Reading an antibody interface with a blue copper domain protein

How does an antibody grip a surface made largely of loops, where carboxylates and small polar groups surround only a little exposed hydrocarbon? Burying such groups costs them their water, which a binder must repay with well-placed partners. That is the problem posed by this site on a blue (type 1) copper domain-containing protein from Cyanobacterium. All structures and binding effects described here are predicted by computation; none was measured in a laboratory.

Target sequence: MVRAKTIVKSLLAVVALTGLAACQTELEVPNDAVSGDGTVDENVMLNTQPTISVAMNAEGREFSLDGDEEANPTLSVPQGSMVEVTFCSTGGTHDWVVDELNVATEQVSDGDECSTVQFTADQVGEFEYYCSVGNHREEGMVGVLIVE

Starting antibody Fv: VH: DVQLQESGPSLVKPSQTLSLTCSVTGDSNNNNLDSWIRKFPGNRLEYMGYVDEEGDTAYNPSLKSRISITRDTSKNQYYLDLNSVTTEDTATYYCANKIYYYWGQGTLVTVSA VL: DIVLTQSPATLSVTPGNSVSLSCRASQSVFTQLHWYQQKSHESPRLLIKAATQRMSGIPSRFSGSGSGTDFTLSINSVETEDFGMYFCQQNYGDGWTFGGGTKLEIK

Structure prediction before any mutation:
């Protein structure tokens, strides 16, 4: 389930396996953007950084992107991106954790509300994302997040 | 609604195995982490361990050689076996369902000769 | 093992006053830290999950804050029904632990 639907159509495409791709947010300027106070015109300053939305599911000992069956996909985001991960369980109890970025979702079970976290991908590198529940990490519930 | 109820003996002799059952009723989800917790005299809580929907377990290391948590999904029950008890195992035992944050009412088990 | 240290061990308060209870983890548990209340002869009750999220039905005088290693449960204007034991619990990974508890009692 995707939490961050509709506001701005980010490409759902988080590039896994297909090489480098920057996801860009299409910015739609609402009618209020031209208000007399000018505060909503601050949306013009959003031309700088897209928000990358990741809809991640977990079941068994595997992560997958929503709508994709690839297990534990490699995620690739540009340095400086704002990343929003919406994490849901489709079976079992899991979380999504990246130690180096100091980010962790809540633990969620199938049928629970999804957990959403945000972070800025400001460190270049390759980082493991994993499930911290039980033995899941040791059993291979791990993927790679590339920031480049 | 989910309700949990512990059942089993209230008195166990040293060196025996303490066996408890947690019966789960209501609209339960089998994807929960089925847990046991105990409260010692003096109000200290100890997480004992859980069994997950696939039968995999995680146990408190201090109990690892003596504890077994199992489940029977056909009966909506899960179980605690604690071997080789001593008087230091006297406690109120709770079953709990982590994701729903439901607790049983607790059962006092006394270990005494 | 992640050790959770709660302080103070006992807190005496006159109803109507506000209090803060501390829980410190020996290593980061991110926000996977939860607060429970246990009154005499009752099962523990979850008050706050994930450091800050008050559970449905919990009075708004309860609030939680913190992340990483330092966490606080605040109770504004303590009521007589609030007296009892308070525990923090972390569930990062598979080494889940409780703190030693804080007893909240009438002054």
């Amino acid at each position: 389930m995707v939490r961050a639907k509709t506001i701005v159509k980010s490409l759902l495409a988080v590039v896994a396996l297909t090489g480098l791709a920057a996801c860009q947010t299409e910015l739609e300027v609402p009618n209020d953007a031209v208000s007399g106070d000018g505060t909503v015109d601050e949306n013009v300053m959003l031309n700088t950084q897209p928000t990358i939305s990741v809809a991640m599911n977990a079941e068994g000992r595997e992560f997958s992107l929503d709508g994709d069956e690839e297990a534990n996909p490699t995620l690739s985001v540009p340095q400086g991106s704002m990343v929003e991960v919406t994490f849901c369980s489709t079976g079992g109890t899991h979380d999504w954790v990246v130690d180096e970025l100091n980010v962790a979702t809540e633990q969620v079970s199938d049928g629970d509300e999804c957990s959403t976290v945000q972070f800025t991908a400001d460190q270049v590198g390759e980082f493991e994302y994993y499930c911290s529940v039980g033995n899941h990490r040791e059993e291979g519930m791990v993927g790679v997040l590339i920031v480049e | 609604d989910v309700q949990l109820q512990e059942s089993g003996p209230s008195l166990v002799k040293p060196s025996q195995t303490l066996s408890l059952t947690c019966s789960v009723t209501g609209d339960s989800n089998n994807n929960n982490l089925d847990s046991w917790i105990r409260k010692f005299p003096g109000n200290r809580l100890e997480y004992m361990g859980y069994v997950d929907e696939e039968g995999d377990t995680a146990y408190n290391p201090s109990l690892k050689s003596r504890i077994s948590i199992t489940r029977d999904t056909s009966k909506n029950q899960y179980y605690l076996d604690l071997n080789s008890v001593t008087t230091e195992d006297t406690a109120t035992y709770y079953c709990a369902n982590k994701i729903y944050y439901y607790w049983g009412q607790g059962t006092l088990v006394t270990v005494s000769a | 093992d992640i050790v959770l240290t709660q302080s103070p061990a006992t807190l005496s308060v006159t109803p109507g006053n506000s209090v803060s209870l501390s829980c410190r983890a020996s290593q980061s548990v991110f926000t996977q830290l939860h607060w429970y209340q246990q009154k005499s002869h009752e099962s523990p009750r979850l008050l706050i999950k994930a450091a800050t999220q008050r559970m449905s039905g919990i009075p708004s005088r309860f609030s939680g804050s913190g992340s990483g290693t330092d966490f606080t449960l605040s109770i504004n204007s303590v009521e007589t029904e609030d007296f009892g034991m308070y525990f923090c619990q972390q569930n990062y990974g598979d080494g889940w632990t409780f703190g030693g508890g804080t007893k909240l009692e009438i002054k």

Heavy-chain residues carry the prefix H:, light-chain residues L:, and target residues no prefix. Numbering runs sequentially along each chain instead of following an antibody scheme. Each round alters the template, the best design so far, and is compared with it.

Round 1. H:I99, in CDR-H3, only grazes T93, Q107, S109 and D112. What follows from H:I99→L? Prediction: The modelled interaction gets stronger, and the swap enters the template. H:L99 has no steady target contact in this model, so contacts do not explain the gain. Moving the side-chain branch away from the backbone may let the loop settle more comfortably.

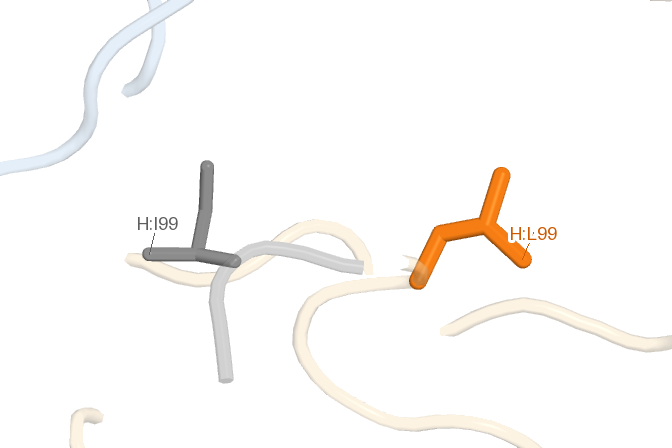
H:I99→L with the old binder laid onto the new pose, the old side chain gray and the new one orange; target residues, blue in close-ups, are too distant to be drawn. Here and below, any dashes link polar atoms that lie close in one sampled model; the description keeps to bonds found in a majority of the models.

Round 2. H:D56, in CDR-H2, forms a salt bridge with R61 but also lies near the like-charged E139. How does H:D56→S fare? Prediction: The effect is negative, and the aspartate stays. Serine makes no lasting contact, although L:K49 now packs against E106. A negative charge near R61 seems to be worth more than relief from the repulsion by E139.

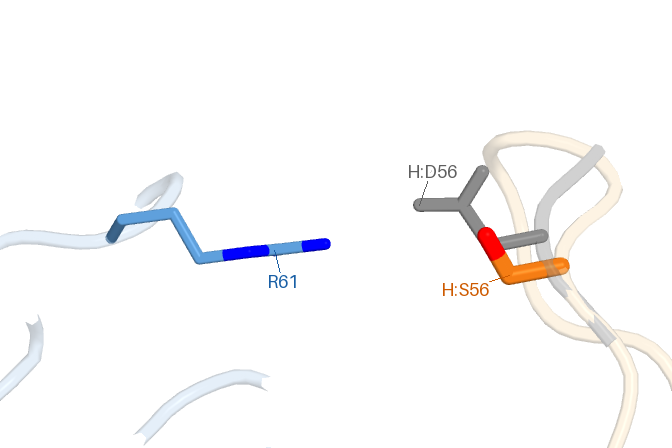
H:D56→S, shown with target R61.

Round 3. The small L:A50, in CDR-L2, rests against E106. What does L:A50→Y do? Prediction: The swap is predicted to be deleterious and is dropped. Tyrosine still packs on E106 and adds a hydrogen bond to the Q107 backbone. In CDR-L3, L:Y92 gains a hydrogen bond to D99, but its packing on S132 and the L:G93 backbone bond to S132 both disappear. The bulky ring may shift the light chain at that loop's expense.

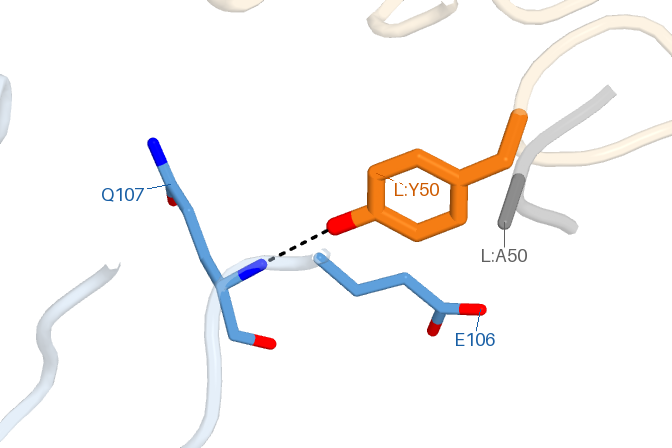
L:A50→Y, shown with target E106 and Q107.

Round 4. The framework residue L:K49 forms a salt bridge with E106. Does L:K49→R change anything? Prediction: The swap is predicted to be neutral, so the template keeps lysine. Arginine bridges to both E106 and E113. Either cation appears to serve, perhaps because an additional ion pair barely repays the water it displaces.

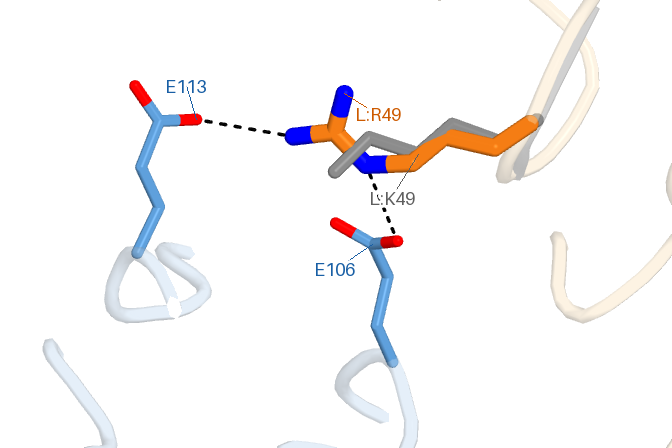
L:K49→R, shown with target E106 and E113.

Round 5. In CDR-L1, L:T31 just brushes A104. In CDR-L3, L:Y92 packs on V97 and S132 and hydrogen-bonds to Y130, while L:D94 lies against G134. What is the joint effect of L:T31→I/L:Y92→H/L:D94→N? Prediction: The predicted effect is positive, and all three swaps are carried forward. Isoleucine packs on T105, histidine only skims Q107, Y130 and S132, and asparagine stays against G134 while adding a hydrogen bond to its backbone. H:D56 also no longer sits close to E139. Added packing and the removal of a negative charge beside an acidic target could both help, but no single swap can be credited.

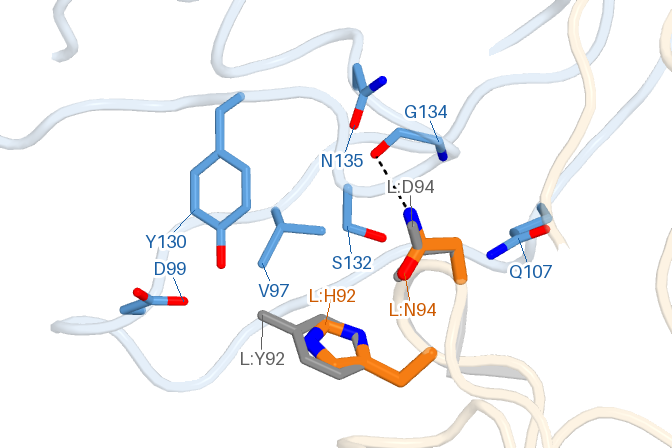
L:Y92→H and L:D94→N, shown with target V97, D99, Q107, Y130, S132, G134 and N135.

Round 6. H:N31, in CDR-H1, packs on G92 and D110, hydrogen-bonds to D110, and uses its backbone to bond with T93 and S109. Where does H:N31→S lead? Prediction: The modelled interaction is about as strong as before, and the template is unchanged. Serine preserves the packing and the backbone bond to T93 but gives up the bonds to S109 and D110. Those evidently add little, possibly because water replaces them easily.

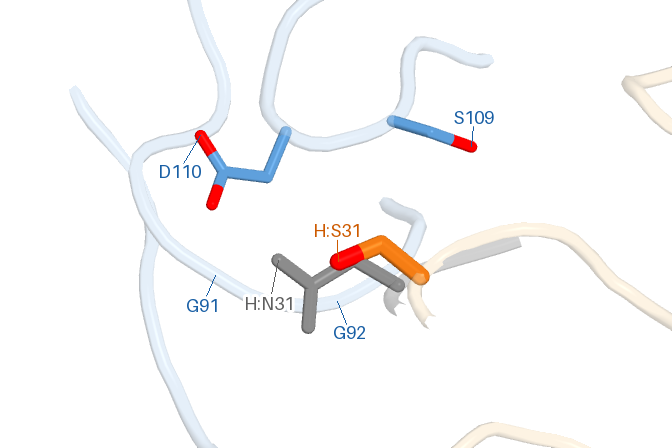
H:N31→S, shown with target G91, G92, S109 and D110.

Round 7. The ring of L:F30, in CDR-L1, lies across V97, D99, N102, V103 and A104. What happens with L:F30→L? Prediction: The modelled interaction gets much weaker, and phenylalanine is retained. Leucine reaches N102, V103 and A104 but not V97 or D99. L:Q32 picks up packing on A104, while the L:G93 bond to S132 and the H:N31 packing on G92 are lost. This partly nonpolar patch probably needs a broad, flat ring to cover it.

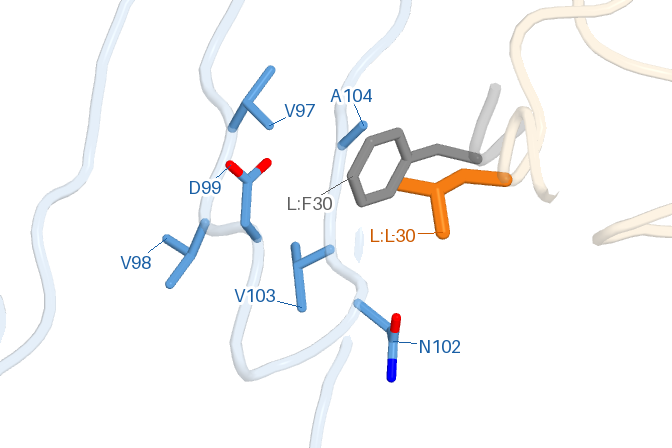
L:F30→L, shown with target V97, V98, D99, N102, V103 and A104.

Round 8. H:Y101, in CDR-H3, makes only glancing contact with E106 and D112. What comes of H:Y101→M? Prediction: The swap is predicted to be tolerated, with no gain to justify adopting it. Methionine finds no steady partner, and H:N31 slips off G92. Neither that packing nor the tyrosine ring seems to contribute much.

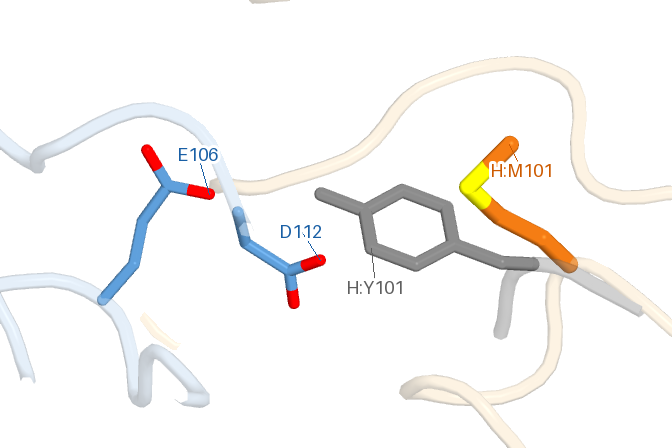
H:Y101→M, shown with target E106 and D112.

Round 9. H:N31 still contacts G92, T93, S109 and D110. How does H:N31→R compare? Prediction: The predicted effect is negligible, and asparagine remains. Arginine trades the earlier contacts for a salt bridge with D110. With asparagine, serine and arginine performing alike, the position appears permissive.

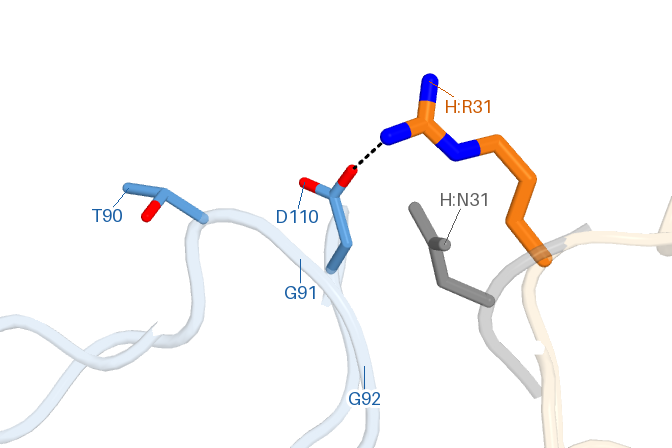
H:N31→R, shown with target T90, G91, G92 and D110.

Round 10. H:Y101 again starts at the fringe of E106 and D112. What does H:Y101→S bring? Prediction: This swap is predicted to be neutral and is not taken up. Serine, like methionine, has no persistent target contact, which suggests that side-chain size matters little here.

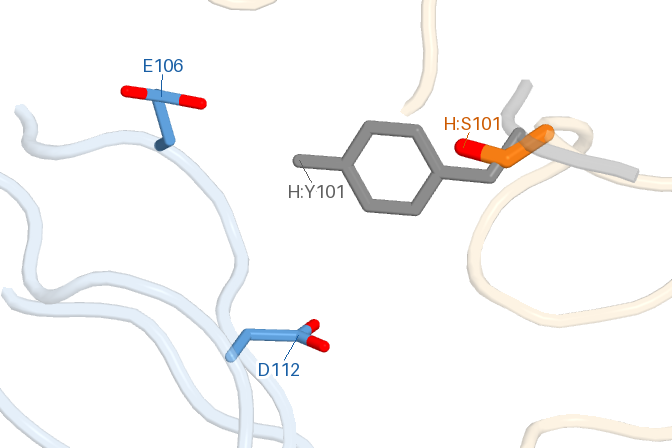
H:Y101→S, shown with target E106 and D112.

Round 11. H:K98, in CDR-H3, forms a salt bridge with D112. What is the result of H:K98→L? Prediction: The swap is predicted to be severely damaging, so lysine stays. Leucine makes no steady contact, and H:N31 loses its hold on G92 and D110. H:Y100 now packs on D112 and hydrogen-bonds to it, and L:G93 gains a backbone-to-backbone bond with S132, without making up the loss. The likely lesson is that this acidic stretch needs a countercharge that a neutral hydrogen bond cannot replace.

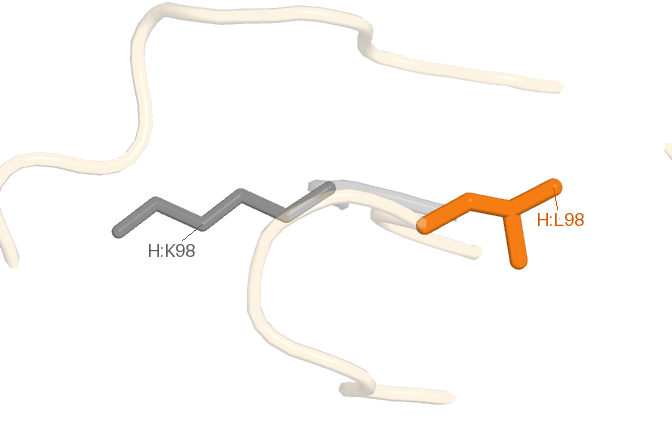
H:K98→L with the old binder laid onto the new pose, where no target residue is near enough to be drawn.

Round 12. L:I31, introduced in round 5, packs on T105. How does the design respond to L:I31→F? Prediction: The predicted effect is strongly negative, and the swap is discarded. The ring establishes no steady contact, H:D56 is again close to E139, and H:N31 leaves G92. Hydrophobicity alone is apparently not enough: a compact, branched side chain may fit where a rigid ring cannot.

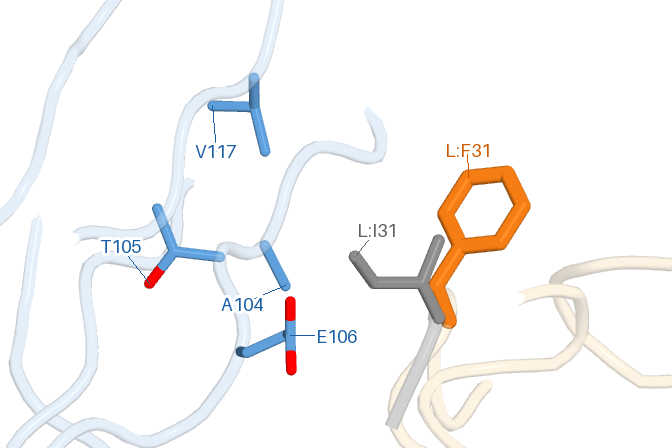
L:I31→F, shown with target A104, T105, E106 and V117.

Round 13. H:D56 pairs with R61, L:F30 covers the patch from V97 to A104, and the L:G93 backbone bonds to S132. What does H:D56→G/L:F30→Y/L:G93→T do? Prediction: The modelled interaction gets weaker, and none of these swaps is kept. Glycine loses R61 and threonine hardly reaches S132. Tyrosine hydrogen-bonds to D99 and packs on N102 and A104, but leaves V97 and V103. Elsewhere, H:D52 bridges to R61, L:I31 packs on E106 and L:N91 bonds to Q107, while H:N31 loses its packing. Removing the H:D56 charge is a plausible cause given round 2, but the blame cannot be apportioned.

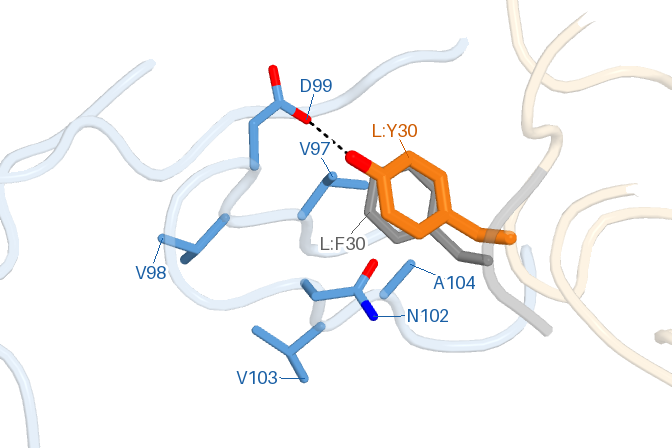
L:F30→Y, shown with target V97, V98, D99, N102, V103 and A104.

Round 14. L:H92 sits in loose contact with Q107, Y130 and S132. What follows from L:H92→V? Prediction: The swap is predicted to be deleterious, leaving histidine in the template. Valine only grazes S132, H:D56 is near E139 again, and H:N31 comes off G92. Such faint contacts explain little, though a polar ring may suit these polar neighbours better than a short, branched hydrocarbon.

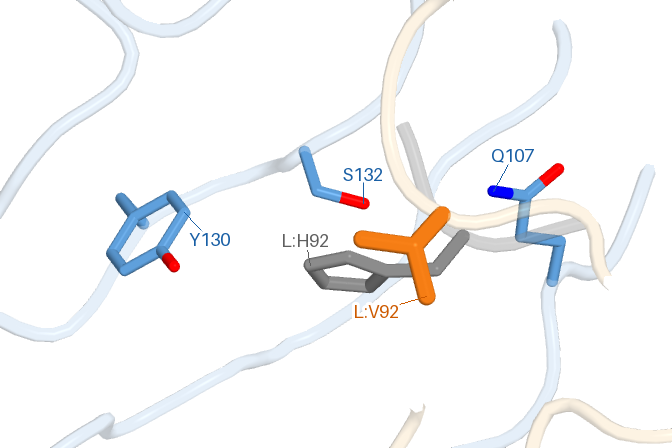
L:H92→V, shown with target Q107, Y130 and S132.

Round 15. L:F30 spans V97, D99, N102, V103 and A104. How does L:F30→W perform? Prediction: The predicted effect is negative, and the template stands. Tryptophan packs on D99, N102 and A104 but misses both valines. L:I31 gains E106 and L:N91 gains a bond to Q107, whereas L:G93 loses its bond to S132, H:N31 loses contacts and H:D56 nears E139. Leucine, tyrosine and tryptophan all give up V97, suggesting that phenylalanine's particular fit matters more than size or aromaticity alone.

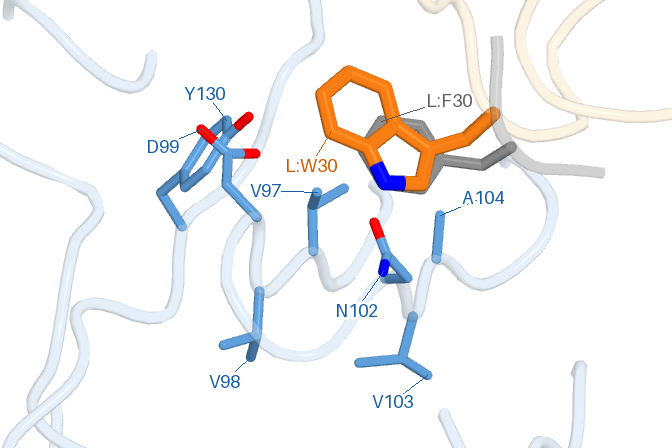
L:F30→W, shown with target V97, V98, D99, N102, V103, A104 and Y130.

Round 16. L:Q32, in CDR-L1, hydrogen-bonds to D95 and the T105 backbone. What is the effect of L:Q32→H? Prediction: The swap is predicted to be beneficial and joins the template. Histidine keeps both bonds and also packs on Q107. The heavy chain's contacts shift too: H:N31 releases G92 and D110, H:N32 packs on G92, H:D52 bridges to R61, and H:D56 lies near E139. The ring probably helps by offering the same polar links from a more rigid side chain with a flat packing face.

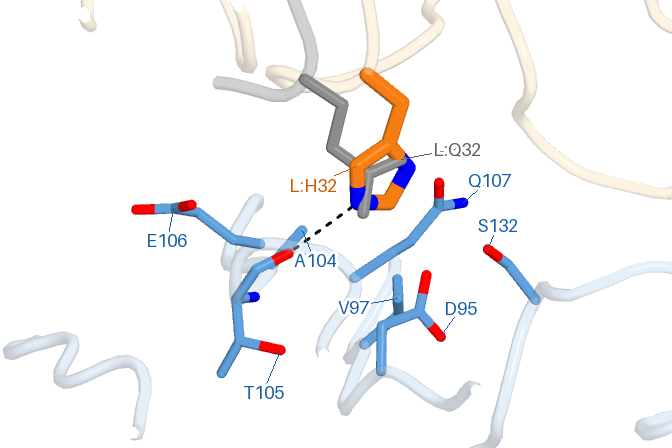
L:Q32→H, shown with target D95, V97, A104, T105, E106, Q107 and S132.

Round 17. H:D56 pairs with R61 and lies close to E139. What does H:D56→E change? Prediction: The modelled interaction holds about level, and aspartate is retained. Glutamate remains near E139 but loses the salt bridge, and H:N32 leaves G92. The direct bridge thus looks dispensable in this template, perhaps because H:D52 also engages R61. Taken with the serine and glycine results, this points to negative charge in the vicinity mattering more than an exact pairing.

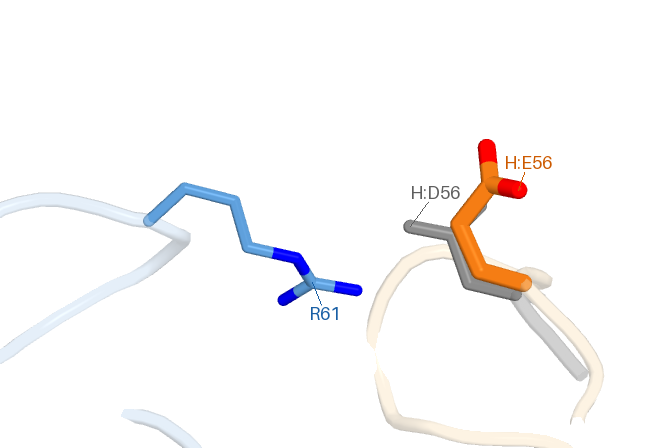
H:D56→E, shown with target R61.

The best design overall is the template from round 16, carrying H:I99→L/L:T31→I/L:Q32→H/L:Y92→H/L:D94→N. Its predicted interaction is far stronger than that of the starting antibody, and its interface is modelled with confidence.

Final design: VH: DVQLQESGPSLVKPSQTLSLTCSVTGDSNNNNLDSWIRKFPGNRLEYMGYVDEEGDTAYNPSLKSRISITRDTSKNQYYLDLNSVTTEDTATYYCANKLYYYWGQGTLVTVSA VL: DIVLTQSPATLSVTPGNSVSLSCRASQSVFIHLHWYQQKSHESPRLLIKAATQRMSGIPSRFSGSGSGTDFTLSINSVETEDFGMYFCQQNHGNGWTFGGGTKLEIK

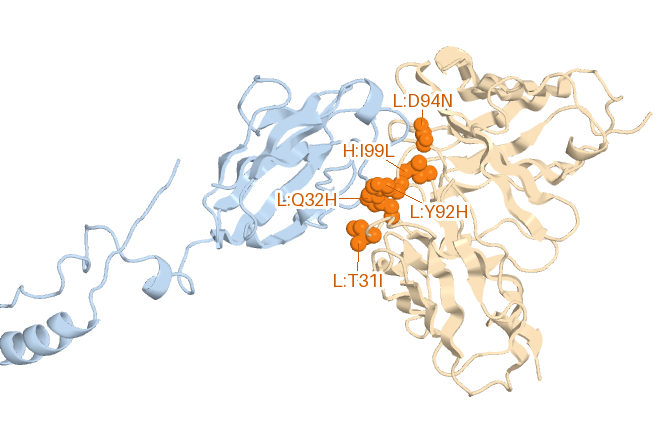
The whole final complex, with the target pale blue, the binder pale orange and the side chains that differ from the start as orange spheres.

What does this target want from a binder? The predictions favor phenylalanine at L:30, over V97, D99, N102 and A104, and a positive charge at H:98, facing D112. Beside the phenylalanine, they favor compact isoleucine at L:31, which in the final model packs on E106, and histidine at L:32, joining D95, T105 and Q107. Leucine is preferred to isoleucine at H:99, where it ends up against T93 and Q107.

Around these positions, the predictions favor acidic side chains near R61, with aspartate or glutamate at H:56, and lysine or arginine at L:49 for E106. In CDR-L3, the favored design has histidine at L:92, glycine at L:93 and asparagine at L:94, which together bond along S132, G134 and N135, although the glycine and asparagine are never tested alone. H:31 and H:101 accept varied side chains with no predicted gain.

The changes to avoid, by these predictions, are neutralizing H:K98 or H:D56, shrinking or enlarging L:F30, placing a bulky ring at L:31 or L:50, and putting valine at L:92. An extra hydrogen bond or salt bridge is not by itself a predicted improvement; the models favor polar contacts that come with a close fit and leave the neighbouring loops well seated.